# Designing a minibinder against Hyphomicrobium dihydroorotate dehydrogenase

A helical valine, set among aspartates and an arginine, stands out as a hydrophobic spot on a charged stretch of our target, dihydroorotate dehydrogenase from Hyphomicrobium (possibly a single domain of it). Facing it is a helical minibinder of 93 residues. All structures and binding effects here are computed, and none is an experimental measurement.

Target sequence: MKQIVYKIATVVDWRQAVTDGFYAGSADDVRDGFIHLSSKSQLSGTLEKHFSGKTDLVLVAFEEQKLDPHLKWEASRGGALFPHYYGRLAVASASWERKLEMGPSGSHIIQDEWFVC

Starting binder: SEAERGVRKLLSQFSAEDLLDLLEGAAENIAEAKAAGDEEKARRVARNYILIAEAAEKRLAEEGTPEDVRRFEAIVREFDRRFGPEYLERVQQ

This is the structural model for those sequences.
Amino acid sequence: MKQIVYKIATVVDWRQAVTDGFYAGSADDVRDGFIHLSSKSQLSGTLEKHFSGKTDLVLVAFEEQKLDPHLKWEASRGGALFPHYYGRLAVASASWERKLEMGPSGSHIIQDEWFVC
Amino acid sequence: SEAERGVRKLLSQFSAEDLLDLLEGAAENIAEAKAAGDEEKARRVARNYILIAEAAEKRLAEEGTPEDVRRFEAIVREFDRRFGPEYLERVQQ
Repeated sequence: MKQIVYKIATVVDWRQAVTDGFYAGSADDVRDGFIHLSSKSQLSGTLEKHFSGKTDLVLVAFEEQKLDPHLKWEASRGGALFPHYYGRLAVASASWERKLEMGPSGSHIIQDEWFVC
Repeated sequence: SEAERGVRKLLSQFSAEDLLDLLEGAAENIAEAKAAGDEEKARRVARNYILIAEAAEKRLAEEGTPEDVRRFEAIVREFDRRFGPEYLERVQQ
């Protein structure tokens, strides 16, 4: 079954990644030794928990099979399985990117239309 | 390496206090990886630990308080106690 996984990155860091050809990761990714990704269902929770109030974010989509064999689904501190990428995340592997907009409440807006196959 | 250059650019935007937090977190992640028998992950995080420590040392020289400097020294001393004083040298080889 084909799966899509997502990176939430700052616009600045993603622009640098486009220049470099690969994404080096966030500070948390560097600390942890892998790039934190999310499934579609995990996006709202991740945005609320870790990115609340932050502007200038981009959502980047990757097909799971293009990340093999470096993608692993591992338990996080909450017990749920999250996709972790071990290695350099090539920009050419991205399927699409979308700038995240803030709604009036300060929550990020996720458009269902983005996830159409 | 190109990957290390990207990480250094990323780390250059953080305060001394933030870099010390990252350094402690990386040390704990190395310990967890070693406890799980995942030496490849431990070495990967250890290479990043080196880059974080480099950035922290530079930022401390520019703007570090005596308290931040003492904290950095304590983190490094505890790291050497946990993993041995030659561990990072072996990681770089």

Initially, binder Val7, Asn48 and Ile52 gather around that valine, target Val30. Each design is built on and compared with the reference, meaning the best binder so far.

## Design 1: Leu10Ile and Asn48Tyr

Predicted affinity decreases with Leu10Ile and Asn48Tyr. In the reference, Leu10 in binder helix 1 rests against target Ser26, while Asn48 in helix 3 lies against target Val30 and hydrogen-bonds to its backbone. The variant has no reliable pose. Tyrosine may be too large to replace that short amide, though the branching of isoleucine could also matter.

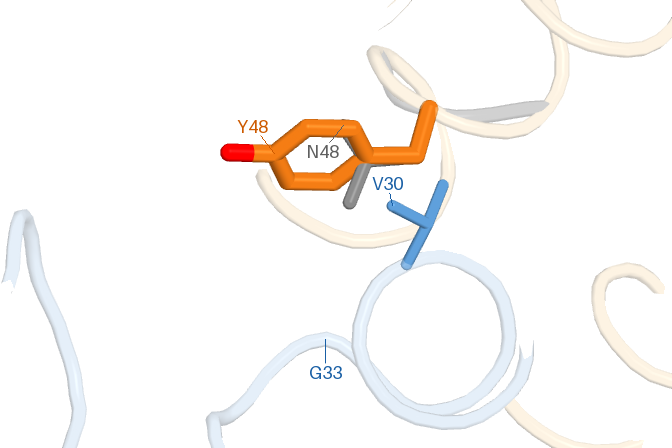
Asn48Tyr laid onto the earlier pose near target Val30 and Gly33, with the old side chain gray, the new one orange and target residues blue. Each close-up shows one of several predicted models, with close polar atoms joined by dashes; the text goes by what most predictions agree on, which may be fewer bonds.

## Design 2: Asn29Gln and Arg44Met

With Asn29Gln and Arg44Met, the binder is less likely to bind, by the model. Asn29 in helix 2 normally hydrogen-bonds to target Asp32 and the backbone of Arg31, and Arg44 in helix 3 leans on target Gly33 and Tyr86. No convincing complex emerges. Glutamine keeps the amide but may overshoot its partners, and methionine removes a positive charge facing an acidic site.

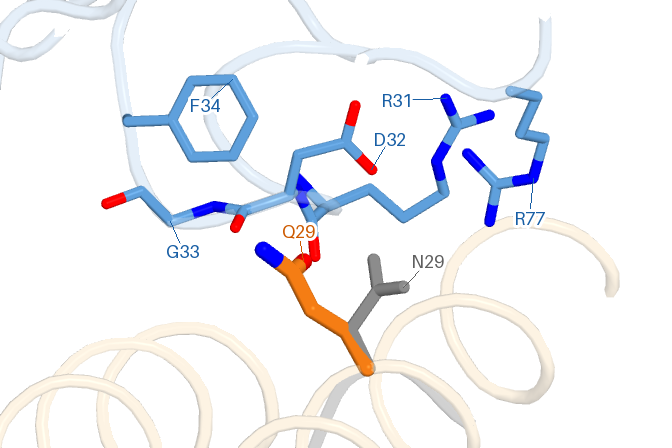
Asn29Gln laid onto the earlier pose near target Arg31, Asp32, Gly33 and Phe34.

## Design 3: Lys41Gln and Phe79Val

Lys41Gln and Phe79Val bring a large increase in predicted affinity. Lys41 in helix 3 lies against target Phe34, whereas glutamine hydrogen-bonds to the backbone of target Asp32. Position 79, in helix 4, has no lasting target contact either way. The new hydrogen bond is the likelier explanation, although the mutations are not separated. Both carry forward into the new reference.

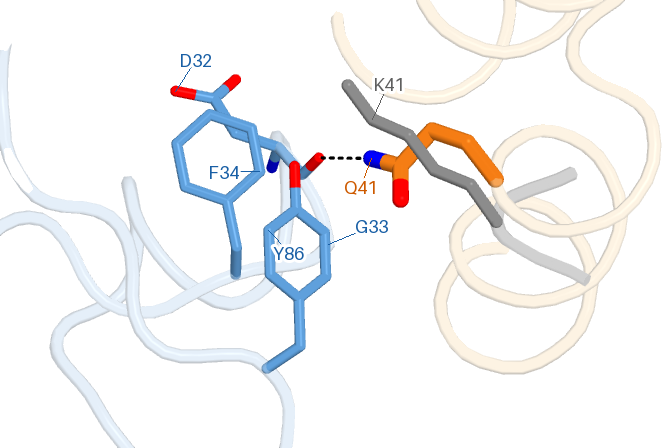
Lys41Gln with target Asp32, Gly33, Phe34 and Tyr86.

## Design 4: Glu2Asp and Gln13Leu

Predicted affinity decreases sharply with Glu2Asp and Gln13Leu, both in helix 1. Glu2 forms a salt bridge with target Arg88; aspartate loses it and rests against target Phe22. Leucine also gives up the faint contact between binder Gln13 and target Asp13. Aspartate has the same charge as glutamate, so its shorter reach may be the problem.

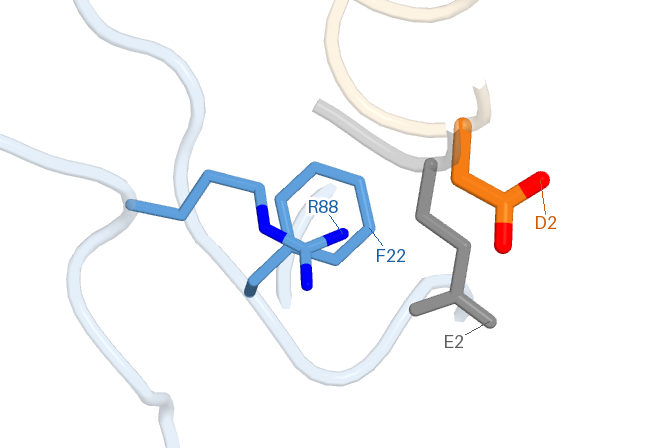
Glu2Asp with target Phe22 and Arg88.

## Design 5: Lys9Ala and Gln41Lys

Combining Lys9Ala with Gln41Lys makes the binder much less likely to bind, by the model. In this reference, Lys9 in helix 1 forms a salt bridge with target Asp20, which alanine cannot do. Restoring lysine at 41 also removes the amide that bonds to the target's Asp32 backbone. No dependable pose remains, and either loss could contribute.

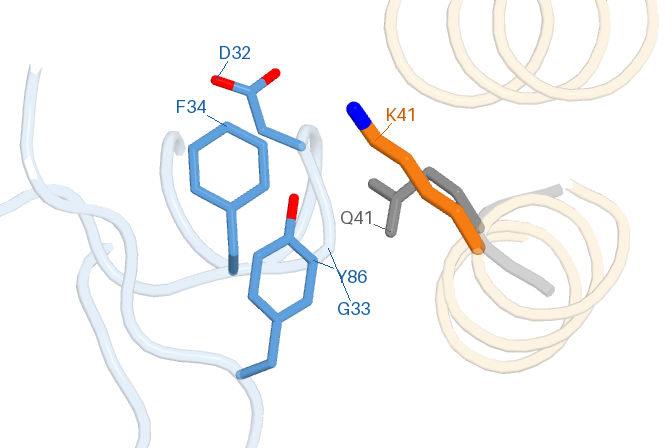
Gln41Lys with target Asp32, Gly33, Phe34 and Tyr86.

## Design 6: Glu2His and Gly25Ile

Glu2His and Gly25Ile produce a steep decrease in predicted affinity. The binder adopts a different pose, with His2 off the target and its predecessor's salt bridge to target Arg88 gone. Gly25 in helix 2 only grazes target Arg31, but isoleucine sits against target Thr19 instead. The original arrangement may lack room for a bulky side chain at 25.

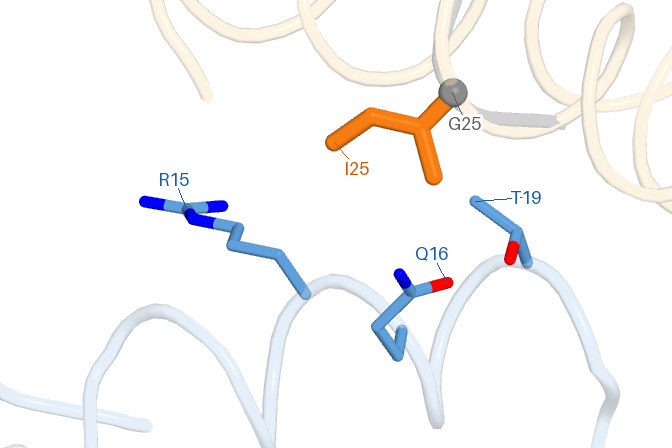
Gly25Ile near target Arg15, Gln16 and Thr19, with the old binder laid onto the new pose.

## Design 7: Gln41Lys and Val76Arg

The design carrying Gln41Lys and Val76Arg is far less likely to bind, by the model. Lys41 returns to target Phe34, giving up the hydrogen bond to the Asp32 backbone. Neither residue at 76, in helix 4, keeps contact with the target. That points toward position 41, although arginine could disturb the binder's own fold.

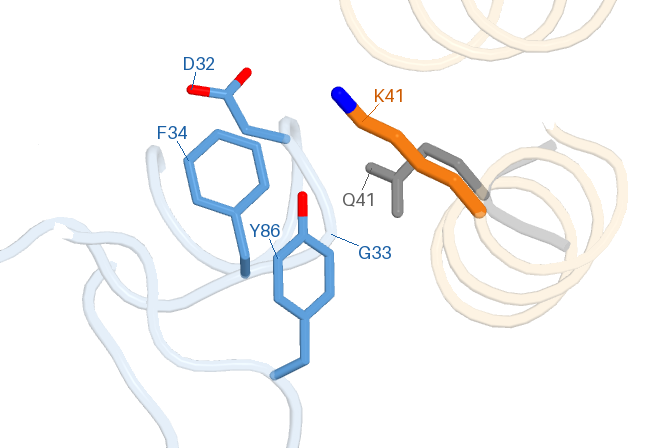
Gln41Lys beside target Asp32, Gly33, Phe34 and Tyr86.

## Design 8: Gln13Asn and Phe14Tyr

After Gln13Asn and Phe14Tyr, predicted affinity decreases greatly. Binder Gln13 just brushes target Asp13, and Phe14, in the following loop, sits against target Ala27. The variant cannot be placed with confidence. A hydroxyl may be unwelcome at this nonpolar contact, and asparagine is a poorer helix former, but the contacts do not settle the cause.

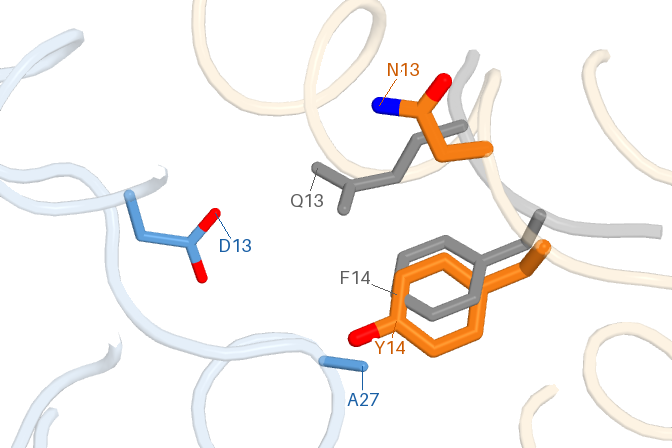
Phe14Tyr and Gln13Asn with target Asp13 and Ala27.

## Design 9: Val7Thr and Lys9Glu

Val7Thr and Lys9Glu leave the binder much less likely to bind, by the model. Threonine keeps valine's contact with target Val30, though it is more polar. Glu9 loses the salt bridge to target Asp20 and only skims Gln16. Reversing the charge near an aspartate is the clearer suspect, but weaker hydrophobic contact may add to the cost.

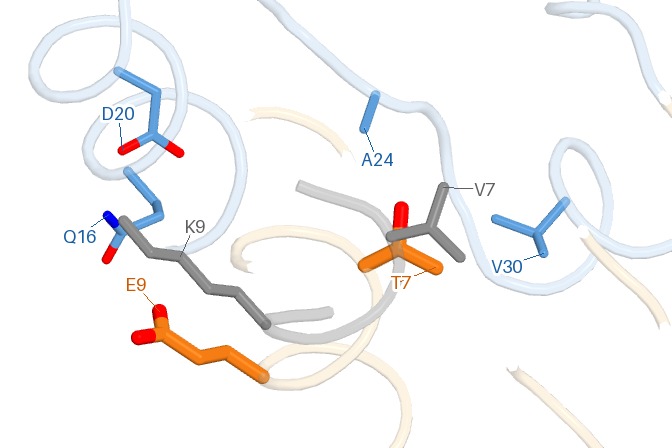
Val7Thr and Lys9Glu with target Gln16, Asp20, Ala24 and Val30.

## Design 10: Lys9Arg and Gln41Lys

A large decrease in predicted affinity follows Lys9Arg and Gln41Lys. Arg9 preserves the salt bridge to target Asp20 and adds contact with Gln16. Lys41 again trades the Asp32 backbone hydrogen bond for contact with target Phe34. Since position 9 keeps its partner, position 41 probably accounts for the decline.

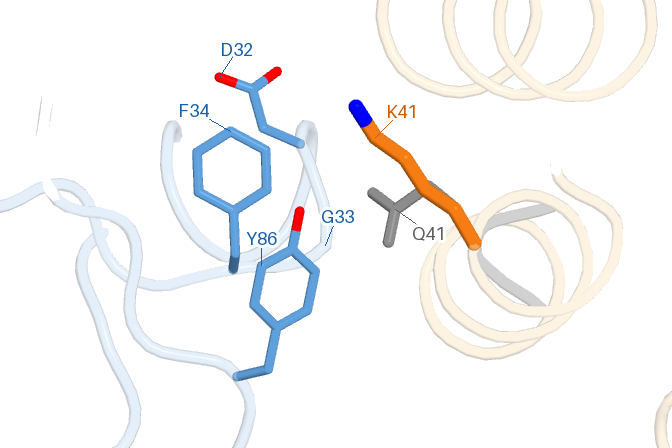
Gln41Lys near target Asp32, Gly33, Phe34 and Tyr86.

## Design 11: Gly25Leu and Asn29Leu

With Gly25Leu and Asn29Leu in helix 2, the binder is far less likely to bind, by the model. The pose changes: Leu25 meets target Arg15 and Thr19, and Leu29 meets Gln16, away from their former neighbor Arg31. Leucine's side chain cannot supply Asn29's hydrogen bonds to the target. As in design 6, added bulk at 25 accompanies a displaced binder.

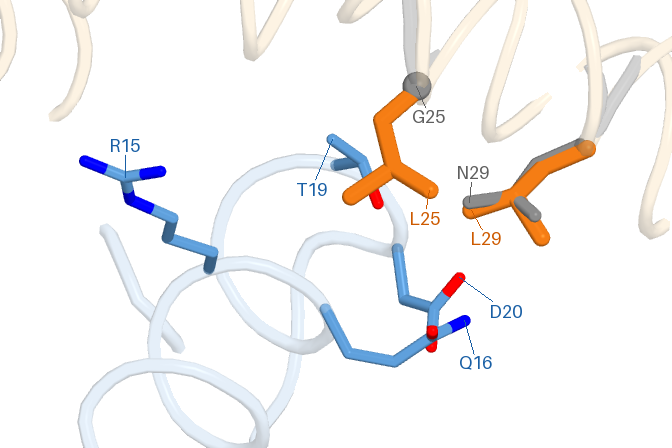
Asn29Leu and Gly25Leu near target Arg15, Gln16, Thr19 and Asp20, with the old binder laid onto the new pose.

## Design 12: Gln41Lys and Asp68Gln

Gln41Lys paired with Asp68Gln decreases predicted affinity substantially. No reliable complex forms. Asp68 in helix 4 has no persistent target contact in the reference, while Gln41 bonds to the target's Asp32 backbone. Lysine at 41 has now fared badly with different accompanying mutations, which strongly suggests that the glutamine matters.

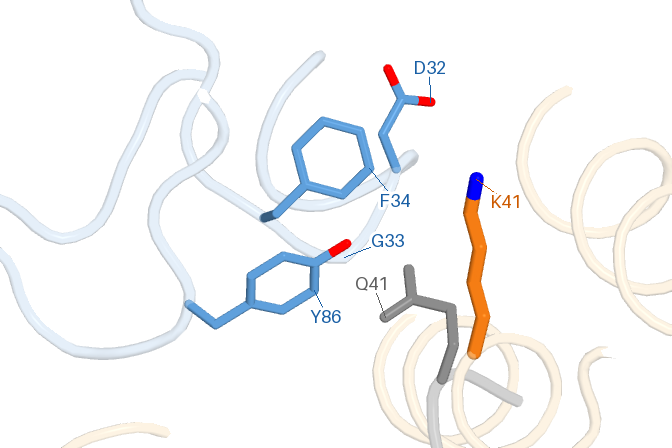
Gln41Lys alongside target Asp32, Gly33, Phe34 and Tyr86.

## Design 13: Gly6Gln and Gln92Leu

Gly6Gln and Gln92Leu make the binder more likely to bind, by the model. Gly6 in helix 1 hardly reaches target Ala24. Glutamine spans the gap, hydrogen-bonding to target Asp20 and the backbones of Phe22 and Ala24 while lying against Phe22. An amide can both donate and accept hydrogen bonds, which suits a loop's exposed backbone.

Position 92, in helix 5, stays clear of the target, so Gln6 is the probable source of the gain. Both mutations join the reference.

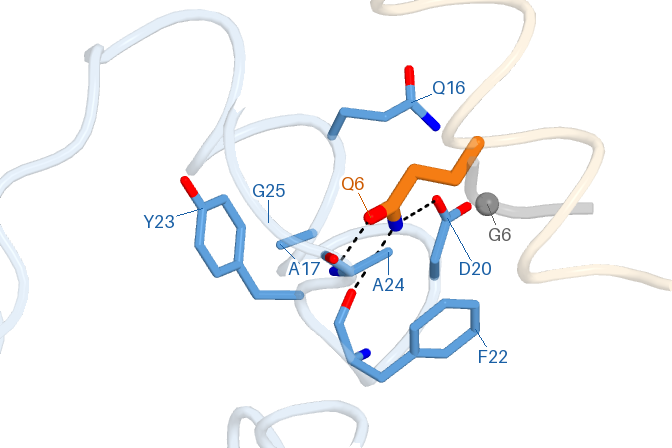
Gly6Gln with target Asp20, Phe22, Tyr23 and Ala24.

## Design 14: Val7Ile and Phe14Leu

Predicted affinity increases with Val7Ile and Phe14Leu. Isoleucine retains valine's contact with target Val30 and extends to Ala24. Leu14 touches target Ala27 more lightly than phenylalanine does, but binder Leu10 now reaches that alanine. Meanwhile, binder Arg44 loses contact with target Tyr86. The nonpolar side chains may fit better overall, though neither mutation can be credited alone. This design becomes the reference.

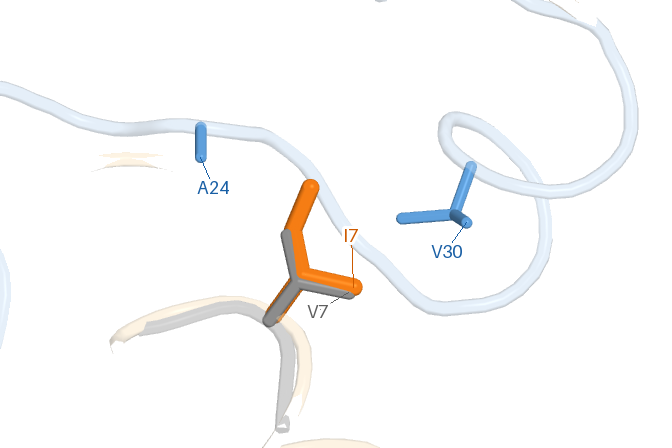
Val7Ile with target Ala24 and Val30.

## Design 15: Gln6Arg and Ala26Phe

Introducing Gln6Arg and Ala26Phe makes the binder much less likely to bind, by the model. The variant has no trustworthy pose. Although arginine could pair with target Asp20, it is longer than Gln6 and cannot accept hydrogen bonds through its side chain. Ala26 in helix 2 nestles against target Arg31, where a phenyl ring may not fit.

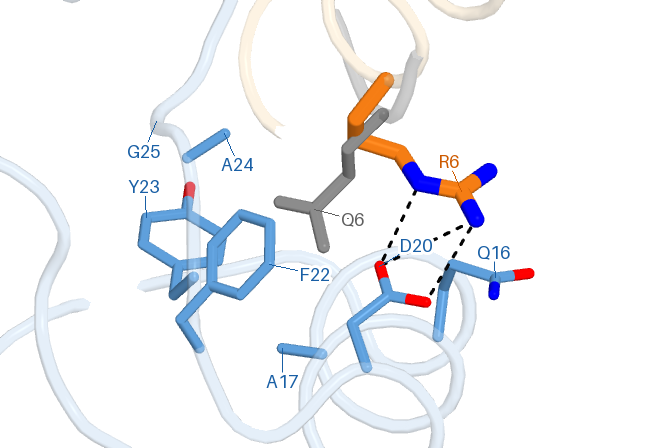
Gln6Arg with target Asp20, Phe22, Tyr23 and Ala24.

## Design 16: Asn29Asp and Arg44Tyr

Predicted affinity decreases steeply for Asn29Asp with Arg44Tyr. No convincing binding mode appears. Aspartate matches Asn29 in size, but lacks its hydrogen-bond donor and would bring negative charge toward target Asp32. Tyrosine replaces the flexible, positive side chain beside target Gly33 with a rigid ring. Either could upset this part of the interface.

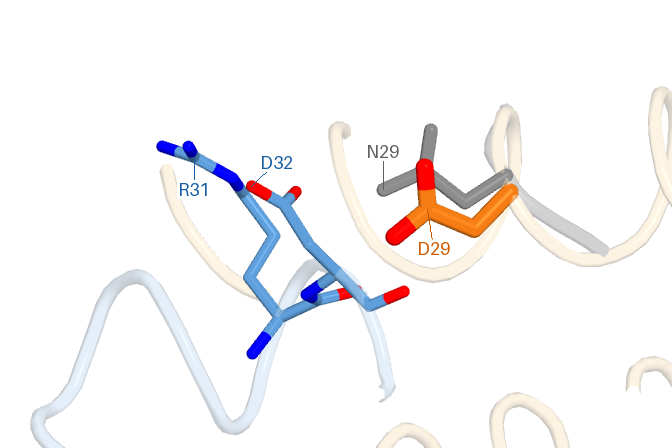
Asn29Asp laid onto the earlier pose near target Arg31 and Asp32.

## Design 17: Leu10Gly and Asn48Phe

The Leu10Gly and Asn48Phe variant is far less likely to bind, by the model. Its placement is uncertain. Glycine removes the side chain covering target Ser26 and Ala27 and may loosen helix 1. Phenylalanine cannot reproduce Asn48's hydrogen bond to the target's Val30 backbone and, like tyrosine earlier, may crowd the site.

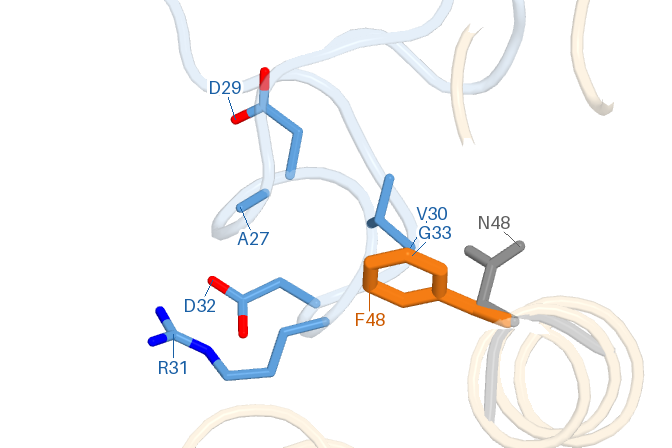
Asn48Phe laid onto the earlier pose near target Ala27, Val30, Arg31 and Gly33.

## Design 18: Asn29Glu and Asn48Val

Asn29Glu and Asn48Val together cause a major decrease in predicted affinity. Again there is no dependable pose. Glutamate could repel target Asp32, to which Asn29 hydrogen-bonds. Valine is compact but cannot bond to the target's Val30 backbone through its side chain, so the loss of the amide may be a problem common to the replacements at 48.

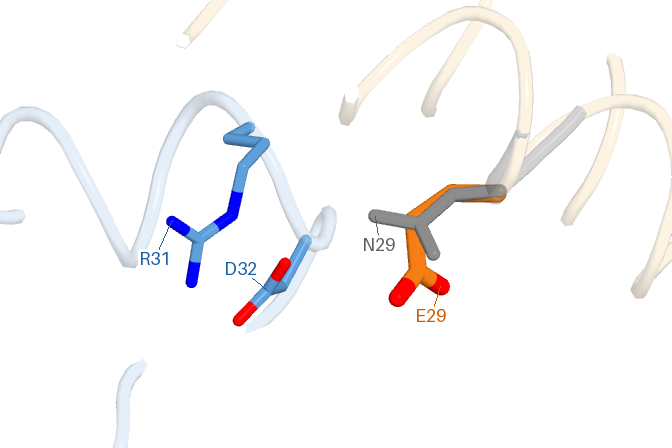
Asn29Glu laid onto the earlier pose near target Arg31 and Asp32.

## Design 19: Gln6Asn and Ala26Gly

With Gln6Asn and Ala26Gly, the binder is much less likely to bind, by the model. It shifts to another pose, where Asn6 touches target Ala92 and bonds to its backbone, abandoning Asp20, Phe22 and Ala24. Gly26 leaves target Arg31 and only brushes Thr19. The shorter amide may not reach the original loop, and glycine may weaken helix 2.

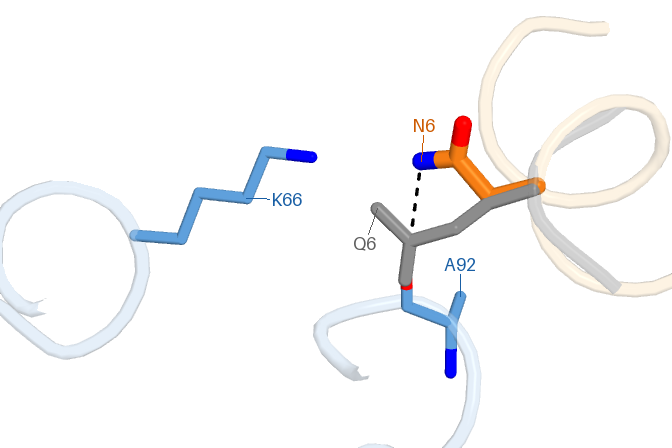
Gln6Asn near target Lys66 and Ala92, with the old binder laid onto the new pose.

## What this target wants from a binder

The best binder is design 14, carrying Gly6Gln, Val7Ile, Phe14Leu, Lys41Gln, Phe79Val and Gln92Leu. Its interface is confidently modelled, and its predicted affinity is far above that of the start.

Final binder: SEAERQIRKLLSQLSAEDLLDLLEGAAENIAEAKAAGDEEQARRVARNYILIAEAAEKRLAEEGTPEDVRRFEAIVREVDRRFGPEYLERVLQ

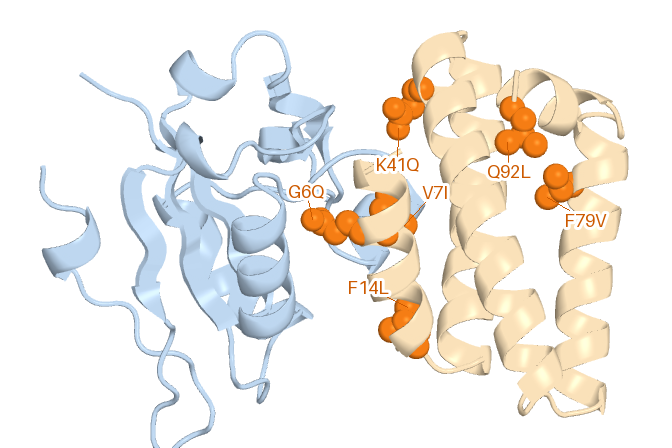
The final complex, with the target pale blue, the binder pale orange and side chains that differ from the start as orange spheres.

Above all, the predictions favor amides of suitable length facing the target's backbone. Binder Gln6 engages target Asp20, Phe22 and Ala24; Asn29 engages Arg31 and Asp32; Gln41 reaches Asp32; and Asn48 reaches Val30. Mutations always come in pairs here, so individual roles are inferred, with the strongest case at 41.

Between these polar anchors, the predictions favor aliphatic side chains. Binder Ile7 and Ile52 meet target Val30, Leu10 covers Ser26 and Ala27, and Leu22 and Ala26 lie against Arg31. Around them, they favor keeping Glu2 for target Arg88, Arg44 beside Gly33, and a positive residue at 9, where lysine ends up hydrogen-bonded to target Gln16.

They disfavor lysine at 41, bulk at 25 or 26, glycine at 10 or 26, acidic residues at 9 or 29, and aromatic rings at 48. Even lengthening the amide at 29 or shortening it at 6 accompanies lower predicted affinity, so match the reach of each side chain as well as its chemistry.